# Mutating an antibody against a probable Fe(2+)-trafficking protein

The target was the probable Fe(2+)-trafficking protein of Buchnera aphidicola subsp. Acyrthosiphon pisum.

Target sequence: MNRIIFCTFFKKKSEGQDFQSYPGKLGKKIYDQISKKAWEKWIEKQTILINEENLNMFNLEHRKKIEKYMKLFLFKK

Starting antibody Fv, numbered sequentially along each chain: VH: EVQLVQSGAEVKKPGSSVKVSCKASGGNFSYQAISWVRQAPGQGLEWMGVILPVFDATNYAQKFQGRVTITADESTSTAYMELSSLRSEDTAVYYCARGGLLSDHFPSWGQGTLVTVSS VL: NFMLTQPHSVSESPGKTVTISCTRSSGSIGDAPVQWYQQRPGSAPTTVIYENDERASGVPDRFSGSIDSSSNSASLTISGLKTEDEADYYCQSHDNSNEEQVFGGGTKLTVL

The two are predicted to dock like this:
Amino acid sequence: MNRIIFCTFFKKKSEGQDFQSYPGKLGKKIYDQISKKAWEKWIEKQTILINEENLNMFNLEHRKKIEKYMKLFLFKK
Amino acid sequence: EVQLVQSGAEVKKPGSSVKVSCKASGGNFSYQAISWVRQAPGQGLEWMGVILPVFDATNYAQKFQGRVTITADESTSTAYMELSSLRSEDTAVYYCARGGLLSDHFPSWGQGTLVTVSS
Amino acid sequence: NFMLTQPHSVSESPGKTVTISCTRSSGSIGDAPVQWYQQRPGSAPTTVIYENDERASGVPDRFSGSIDSSSNSASLTISGLKTEDEADYYCQSHDNSNEEQVFGGGTKLTVL
Repeated sequence: MNRIIFCTFFKKKSEGQDFQSYPGKLGKKIYDQISKKAWEKWIEKQTILINEENLNMFNLEHRKKIEKYMKLFLFKK
Repeated sequence: EVQLVQSGAEVKKPGSSVKVSCKASGGNFSYQAISWVRQAPGQGLEWMGVILPVFDATNYAQKFQGRVTITADESTSTAYMELSSLRSEDTAVYYCARGGLLSDHFPSWGQGTLVTVSS
Repeated sequence: NFMLTQPHSVSESPGKTVTISCTRSSGSIGDAPVQWYQQRPGSAPTTVIYENDERASGVPDRFSGSIDSSSNSASLTISGLKTEDEADYYCQSHDNSNEEQVFGGGTKLTVL
């Protein structure tokens, strides 16, 4: 049985993620409020951003930049 | 839940190579970071490297650069770690550990694979 | 690059409180999040604290984490010690200069 949440991105009840994939308080918020499908859309966007801006996923400053984009994508209208 | 199941224990001779597998179930394998961490008998944890399967991107600890190769097969949800030119000090339990693409936290670990290097 | 230094062992009685330190040798402890893992003999590590002070799922609230910039260290505090808390504990953080993960040397906690 799949966990059902109210997805902030889609503004409707949707299947939640299987586990908290992003750490900390922000990760908890994402787990509670962002559906599996919305998270997959973010991952697709993240892939594009990394390739277009030549971001290094192993660098903390680059990951902070990606995190700012993530917040805007998932939570802002 | 993500579970990580590793291949069985191995006994190897010095100078040979070992390849340990780590099969993931649950979650989306391609969007995970798979790290390899080893622990020699009676010793602490030592990070070896990581793969981000969706990007086919790897990064290795300097200590293992040139001897370690981490790969992933997305179709089987399996990561691999190969360590070459084995020496007795490579005797250890080798763990795979899963994390997110943007974090260095390891919420899930495999059961470990003992690799013994002896003549 | 840096090292994370932990005491080799600590001990304390059941019901008491213990603090395990994790001191960063160079750069600032606040430059990267600190994680804490528990490892029982013969078992894989399990996460107890991540992101400096967040408890992993299922971890009792008697486990807490903190960082202190003045001592350049992280701490794992376990209150109300139970015999089941007896384990090895490791801190871990990211070395951004080498893009590697650094583990502390580990601390054996004995509950007497």

Every complex described here was modeled, and every binding outcome was a prediction rather than a measurement.

## The first and second heavy-chain loops

The first design made heavy-chain Q32E+A33P in CDR-H1, where Q32 grazed target F19 and A33 had no consistent target contact. The pair was predicted to be severely damaging. The antibody could no longer be placed reliably on the target. A change in loop shape or charge may have been responsible, but neither mutation could be singled out.

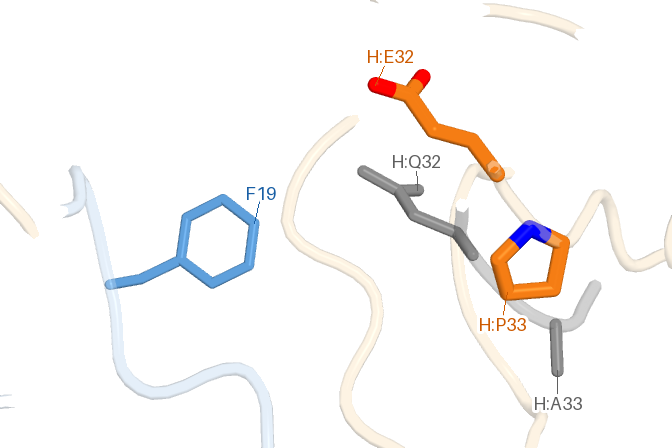
Heavy-chain Q32E+A33P with target F19, showing old side chains in gray, new ones in orange and the target residue in blue. Only one of the repeated predictions is pictured each time, with dashes for its possible hydrogen bonds; the text counts only contacts that most of the models share.

In CDR-H2 of the starting antibody, heavy-chain A57S added a hydroxyl to an alanine resting against target F58. This was predicted to be tolerated, with no real gain, and was not kept. Serine still lay against F58, probably because it takes up little more room than alanine.

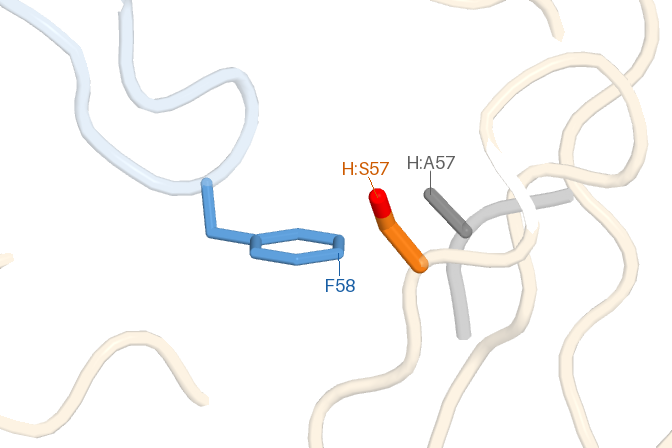
Heavy-chain A57S with target F58.

Heavy-chain A57Y put an aromatic ring on that same alanine beside target F58. The prediction was that it would be highly damaging, so the starting antibody remained the best design so far. No dependable binding arrangement emerged. Set beside the serine result, this suggested that the position had room only for a small side chain.

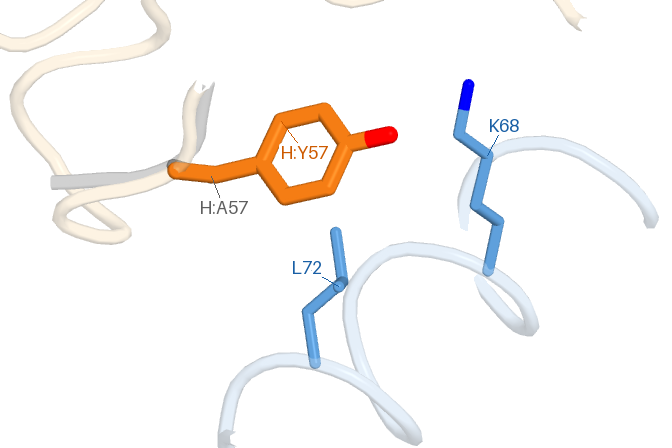
Heavy-chain A57Y, with the old binder laid onto the new pose and target K68 and L72 drawn.

## Around target M57 and L60

Light-chain D31L replaced a CDR-L1 aspartate that only brushed target L60. Predicted to be slightly advantageous, it became the best design so far. The leucine made equally faint contact, so the contacts did not explain the gain, although an uncharged side chain may have been a better neighbor for the nonpolar L60.

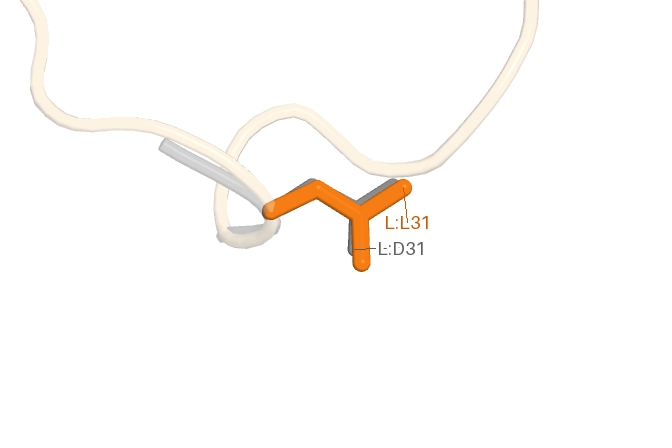
Light-chain D31L, with no target residue close enough to be drawn.

On that background, heavy-chain L101V shortened a CDR-H3 residue in glancing contact with target Q46, M57 and R63. It was predicted to be damaging and was dropped. Valine settled against M57 and some contacts formed elsewhere, but heavy-chain F55 lost target T47, while light-chain Y50 and E54 lost target P23 and G24, respectively. Valine branches close to the backbone, which may have shifted the loop and its surroundings.

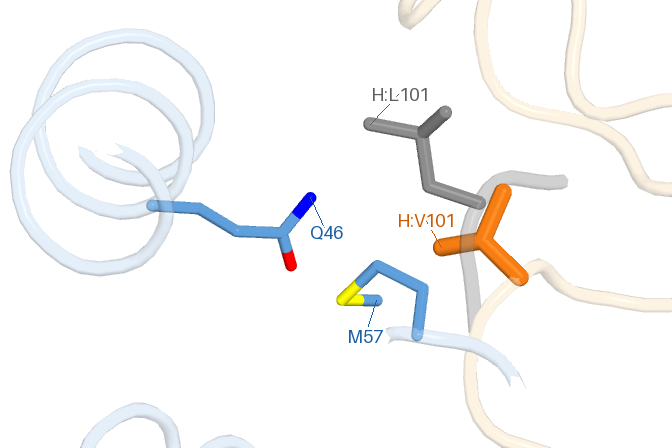
Heavy-chain L101V with target Q46 and M57.

## CDR-H3 and the target loop around P23

The next design combined heavy-chain A57S+G100Y+P107F. A57 lay against target F58, while G100 and P107 had no lasting contact with the target. The combination was predicted to be advantageous, and all three mutations were carried forward. Y100 now lay across target S21, Y22 and P23, S57 retained F58, and F107 stayed clear of the target. Aromatic rings stack well on proline, making Y100 a plausible source of the gain, though it was never introduced alone.

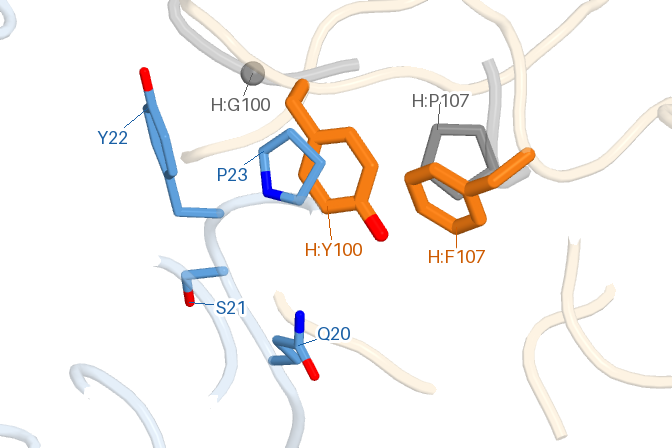
Heavy-chain G100Y+P107F with target Q20, S21, Y22 and P23.

Heavy-chain Y31R+Y100L then exchanged two tyrosines: Y31, which touched target I43, and Y100, which covered target S21, Y22 and P23. This design was predicted to be strongly damaging and was discarded. Both replacements kept those partners, and light-chain E54 even gained a salt bridge to target K25, although heavy-chain F55 lost target Q46 and heavy-chain H105 lost P23. These shifts did not readily explain so large a drop. Flat rings may have fitted one or both sites more closely.

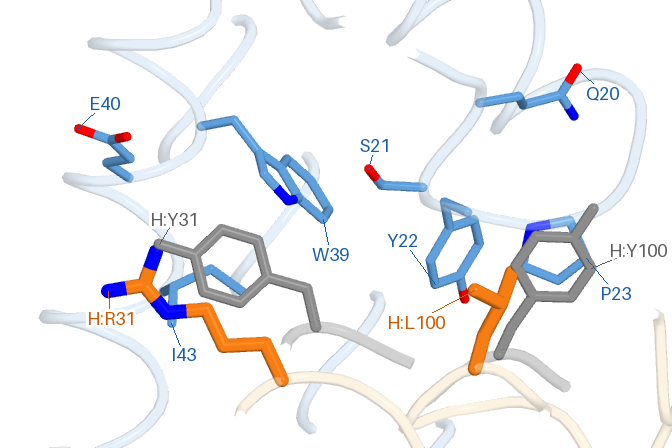
Heavy-chain Y31R+Y100L with target residues including S21, Y22, P23 and I43.

## The light-chain side of the interface

Light-chain E99Y altered a CDR-L3 glutamate that hydrogen-bonded to target N56 and leaned on F58. The swap was predicted to be tolerated but no better, so glutamate stayed. Tyrosine contacted target N56, F58 and N59 and moved the hydrogen bond to N59, while heavy-chain S57 lost F58. One set of interactions seemed to have been traded for a comparable one.

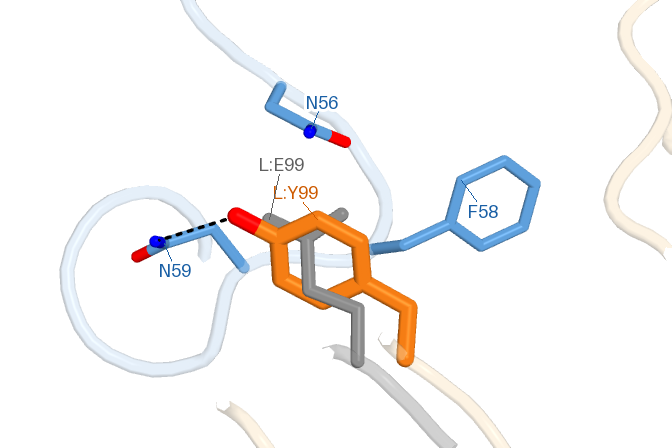
Light-chain E99Y with target N56, F58 and N59.

Light-chain Y50A removed a framework ring that skimmed target P23 and G24. Its predicted effect was neutral, and it was not adopted. Alanine made no regular contact with the target, suggesting that the ring had contributed little in this design.

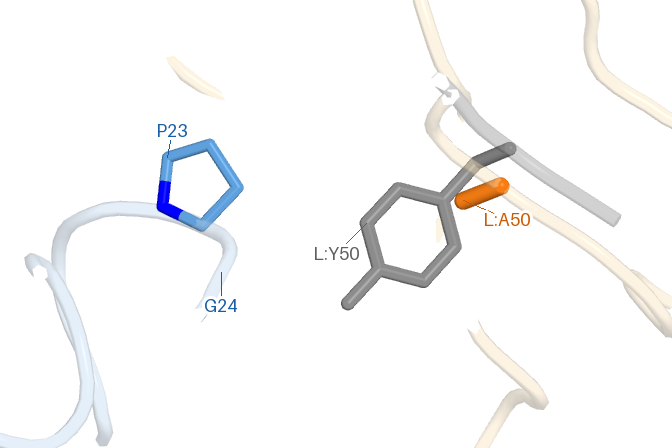
Light-chain Y50A with target P23 and G24.

## CDR-H1 beside target F19

Heavy-chain N28M lengthened a residue that rested on target F19. Methionine was predicted to be tolerated, leaving the best design so far unchanged. It reached target Q17, S21 and W39 as well as F19, but the cost of holding a flexible side chain still may have offset the wider contact.

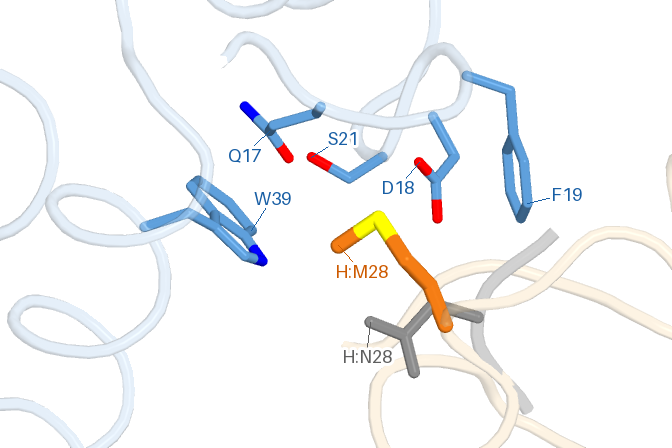
Heavy-chain N28M with target Q17, D18, F19, S21 and W39.

Heavy-chain N28Y replaced the same asparagine beside target F19 with a ring. This was also predicted to be neutral and was set aside. Tyrosine exchanged F19 for target Q17, D18 and K36, hydrogen-bonding to the D18 backbone, while heavy-chain L102 lost target R63. With such different residues faring alike, position 28 appeared to be a permissive edge site.

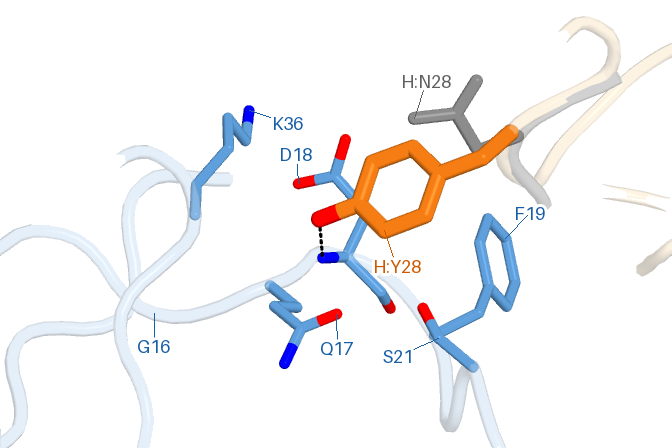
Heavy-chain N28Y with target residues including Q17, D18, F19 and K36.

## The first loops of both chains and their neighbors

Heavy-chain A33P + light-chain P33D changed two residues, neither in regular contact with the target. Together they were predicted to be slightly advantageous, and both were kept. The new residues also stayed off the target. Elsewhere in the heavy chain, Y31 gained a hydrogen bond to target T47, L101 met target M57 and L102 reached target E67, while F55 and S57 lost some packing. Any benefit was probably indirect, through loop shape. Heavy-chain A33P was evidently acceptable here, hinting that the first design had suffered from Q32E or from that particular combination.

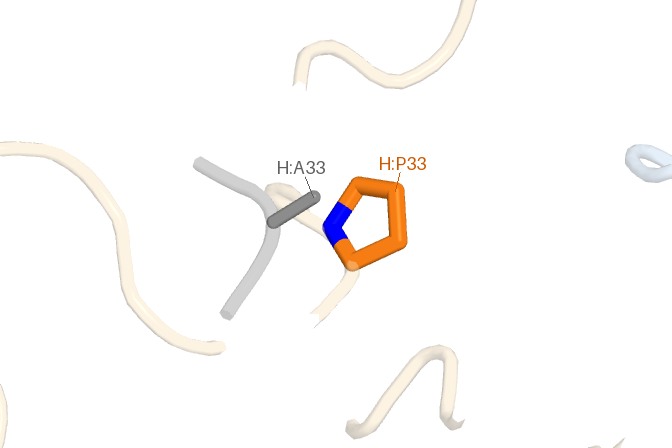
Heavy-chain A33P, with no target residue near enough to be drawn.

Next came heavy-chain G27K+Y31T+Y100V. G27 had grazed target F19, Y31 had touched target I43 and hydrogen-bonded to T47, and Y100 had covered target S21 and P23. The trio was predicted to be damaging and went no further. K27 sat near the similarly positive target K36, T31 lost the hydrogen bond and scarcely reached I43, and V100 kept only P23. Charge repulsion and reduced packing could both have contributed.

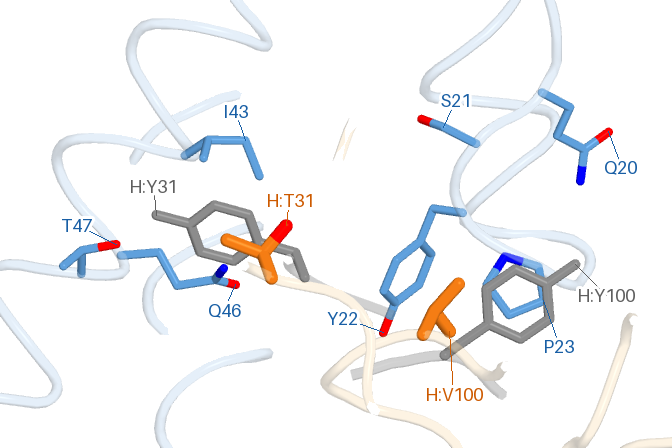
Heavy-chain Y31T+Y100V with target residues including S21, P23, I43 and T47.

## The rims around target F58 and G24

Heavy-chain N59F + light-chain N96Q+E99Q changed a group of polar residues. Heavy-chain N59 had touched target F58. Light-chain N96 had rested on target L60, hydrogen-bonding to its backbone and to E61, while light-chain E99 had hydrogen-bonded to target N56 and touched target F58 and N59. Predicted to be damaging, the set was not retained. The glutamines preserved the bonds to L60 and N56 but lost target E61 and N59. The new phenylalanine met N56 and F58, while heavy-chain L52 lost target M57 and F58. The ring may have crowded out existing packing, though its effect could not be separated from that of the glutamines.

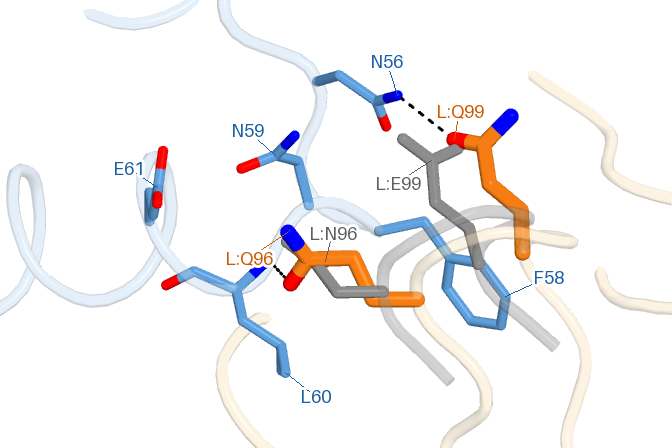
Light-chain N96Q+E99Q with target N56, F58, N59, L60 and E61.

Light-chain Y50W enlarged the framework tyrosine, which by now lay against target P23 and G24 and hydrogen-bonded to the G24 backbone. Tryptophan was predicted to be tolerated without benefit, so tyrosine remained. The packing survived, but that hydrogen bond disappeared, as did the one from light-chain N96 to target E61. As with alanine, the position seemed undemanding.

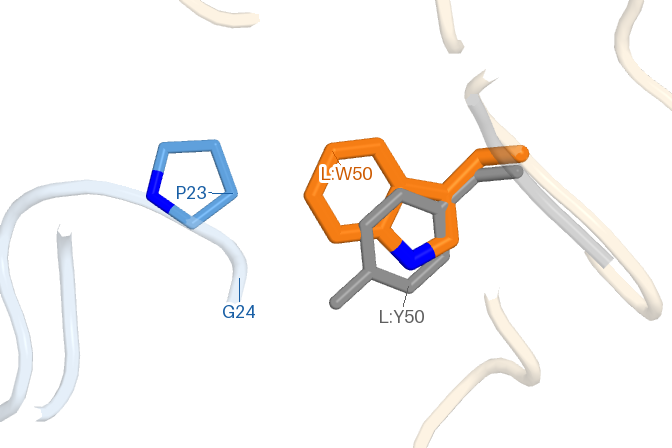
Light-chain Y50W with target P23 and G24.

## The whole interface

The best design overall carried heavy-chain A33P+A57S+G100Y+P107F and light-chain D31L+P33D. Together, these mutations were predicted to be strongly advantageous over the start, and the interface was modeled with confidence.

Final sequence: VH: EVQLVQSGAEVKKPGSSVKVSCKASGGNFSYQPISWVRQAPGQGLEWMGVILPVFDSTNYAQKFQGRVTITADESTSTAYMELSSLRSEDTAVYYCARGYLLSDHFFSWGQGTLVTVSS VL: NFMLTQPHSVSESPGKTVTISCTRSSGSIGLADVQWYQQRPGSAPTTVIYENDERASGVPDRFSGSIDSSSNSASLTISGLKTEDEADYYCQSHDNSNEEQVFGGGTKLTVL

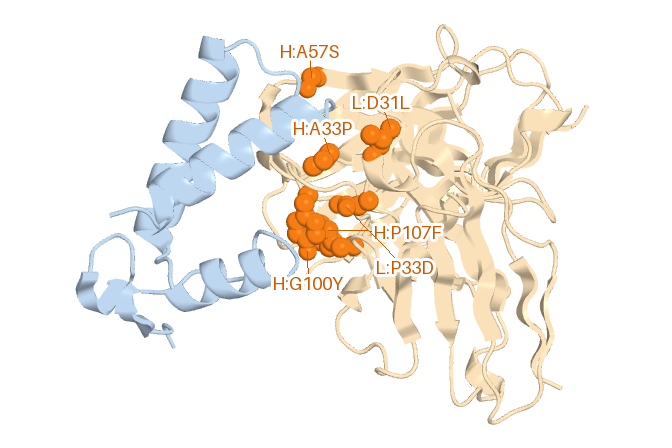
The whole final complex, with the target in pale blue, the binder in pale orange and side chains that differ from the start as orange spheres.

The predictions favored a largely nonpolar heavy-chain surface: V50 and L52 against target F58, L52 and L101 against target M57, F55 on target T47 and I50, and L102 among target Y22, R63, I66 and E67. Polar contacts bordered it. Heavy-chain D104 formed a salt bridge with target R63, light-chain H94 and N96 hydrogen-bonded to the target backbone at F58 and L60, and light-chain E99 bonded to target N56. Many of these positions were never varied, so their roles rested on the modeled structure alone.

Among the varied heavy-chain positions, the predictions favored tyrosine at 31 and 100, leucine at 101 and a small residue at 57, although the evidence for the tyrosines came from combined mutations. Extra bulk brought no predicted gain at heavy-chain 28 or light-chain 50 and 99. The clearest things to avoid were a large ring at heavy-chain 57 and valine at heavy-chain 101. Less certainly, the predictions argued against heavy-chain Q32E, a positive charge beside target K36, and enlarging the asparagines that faced target F58 and L60.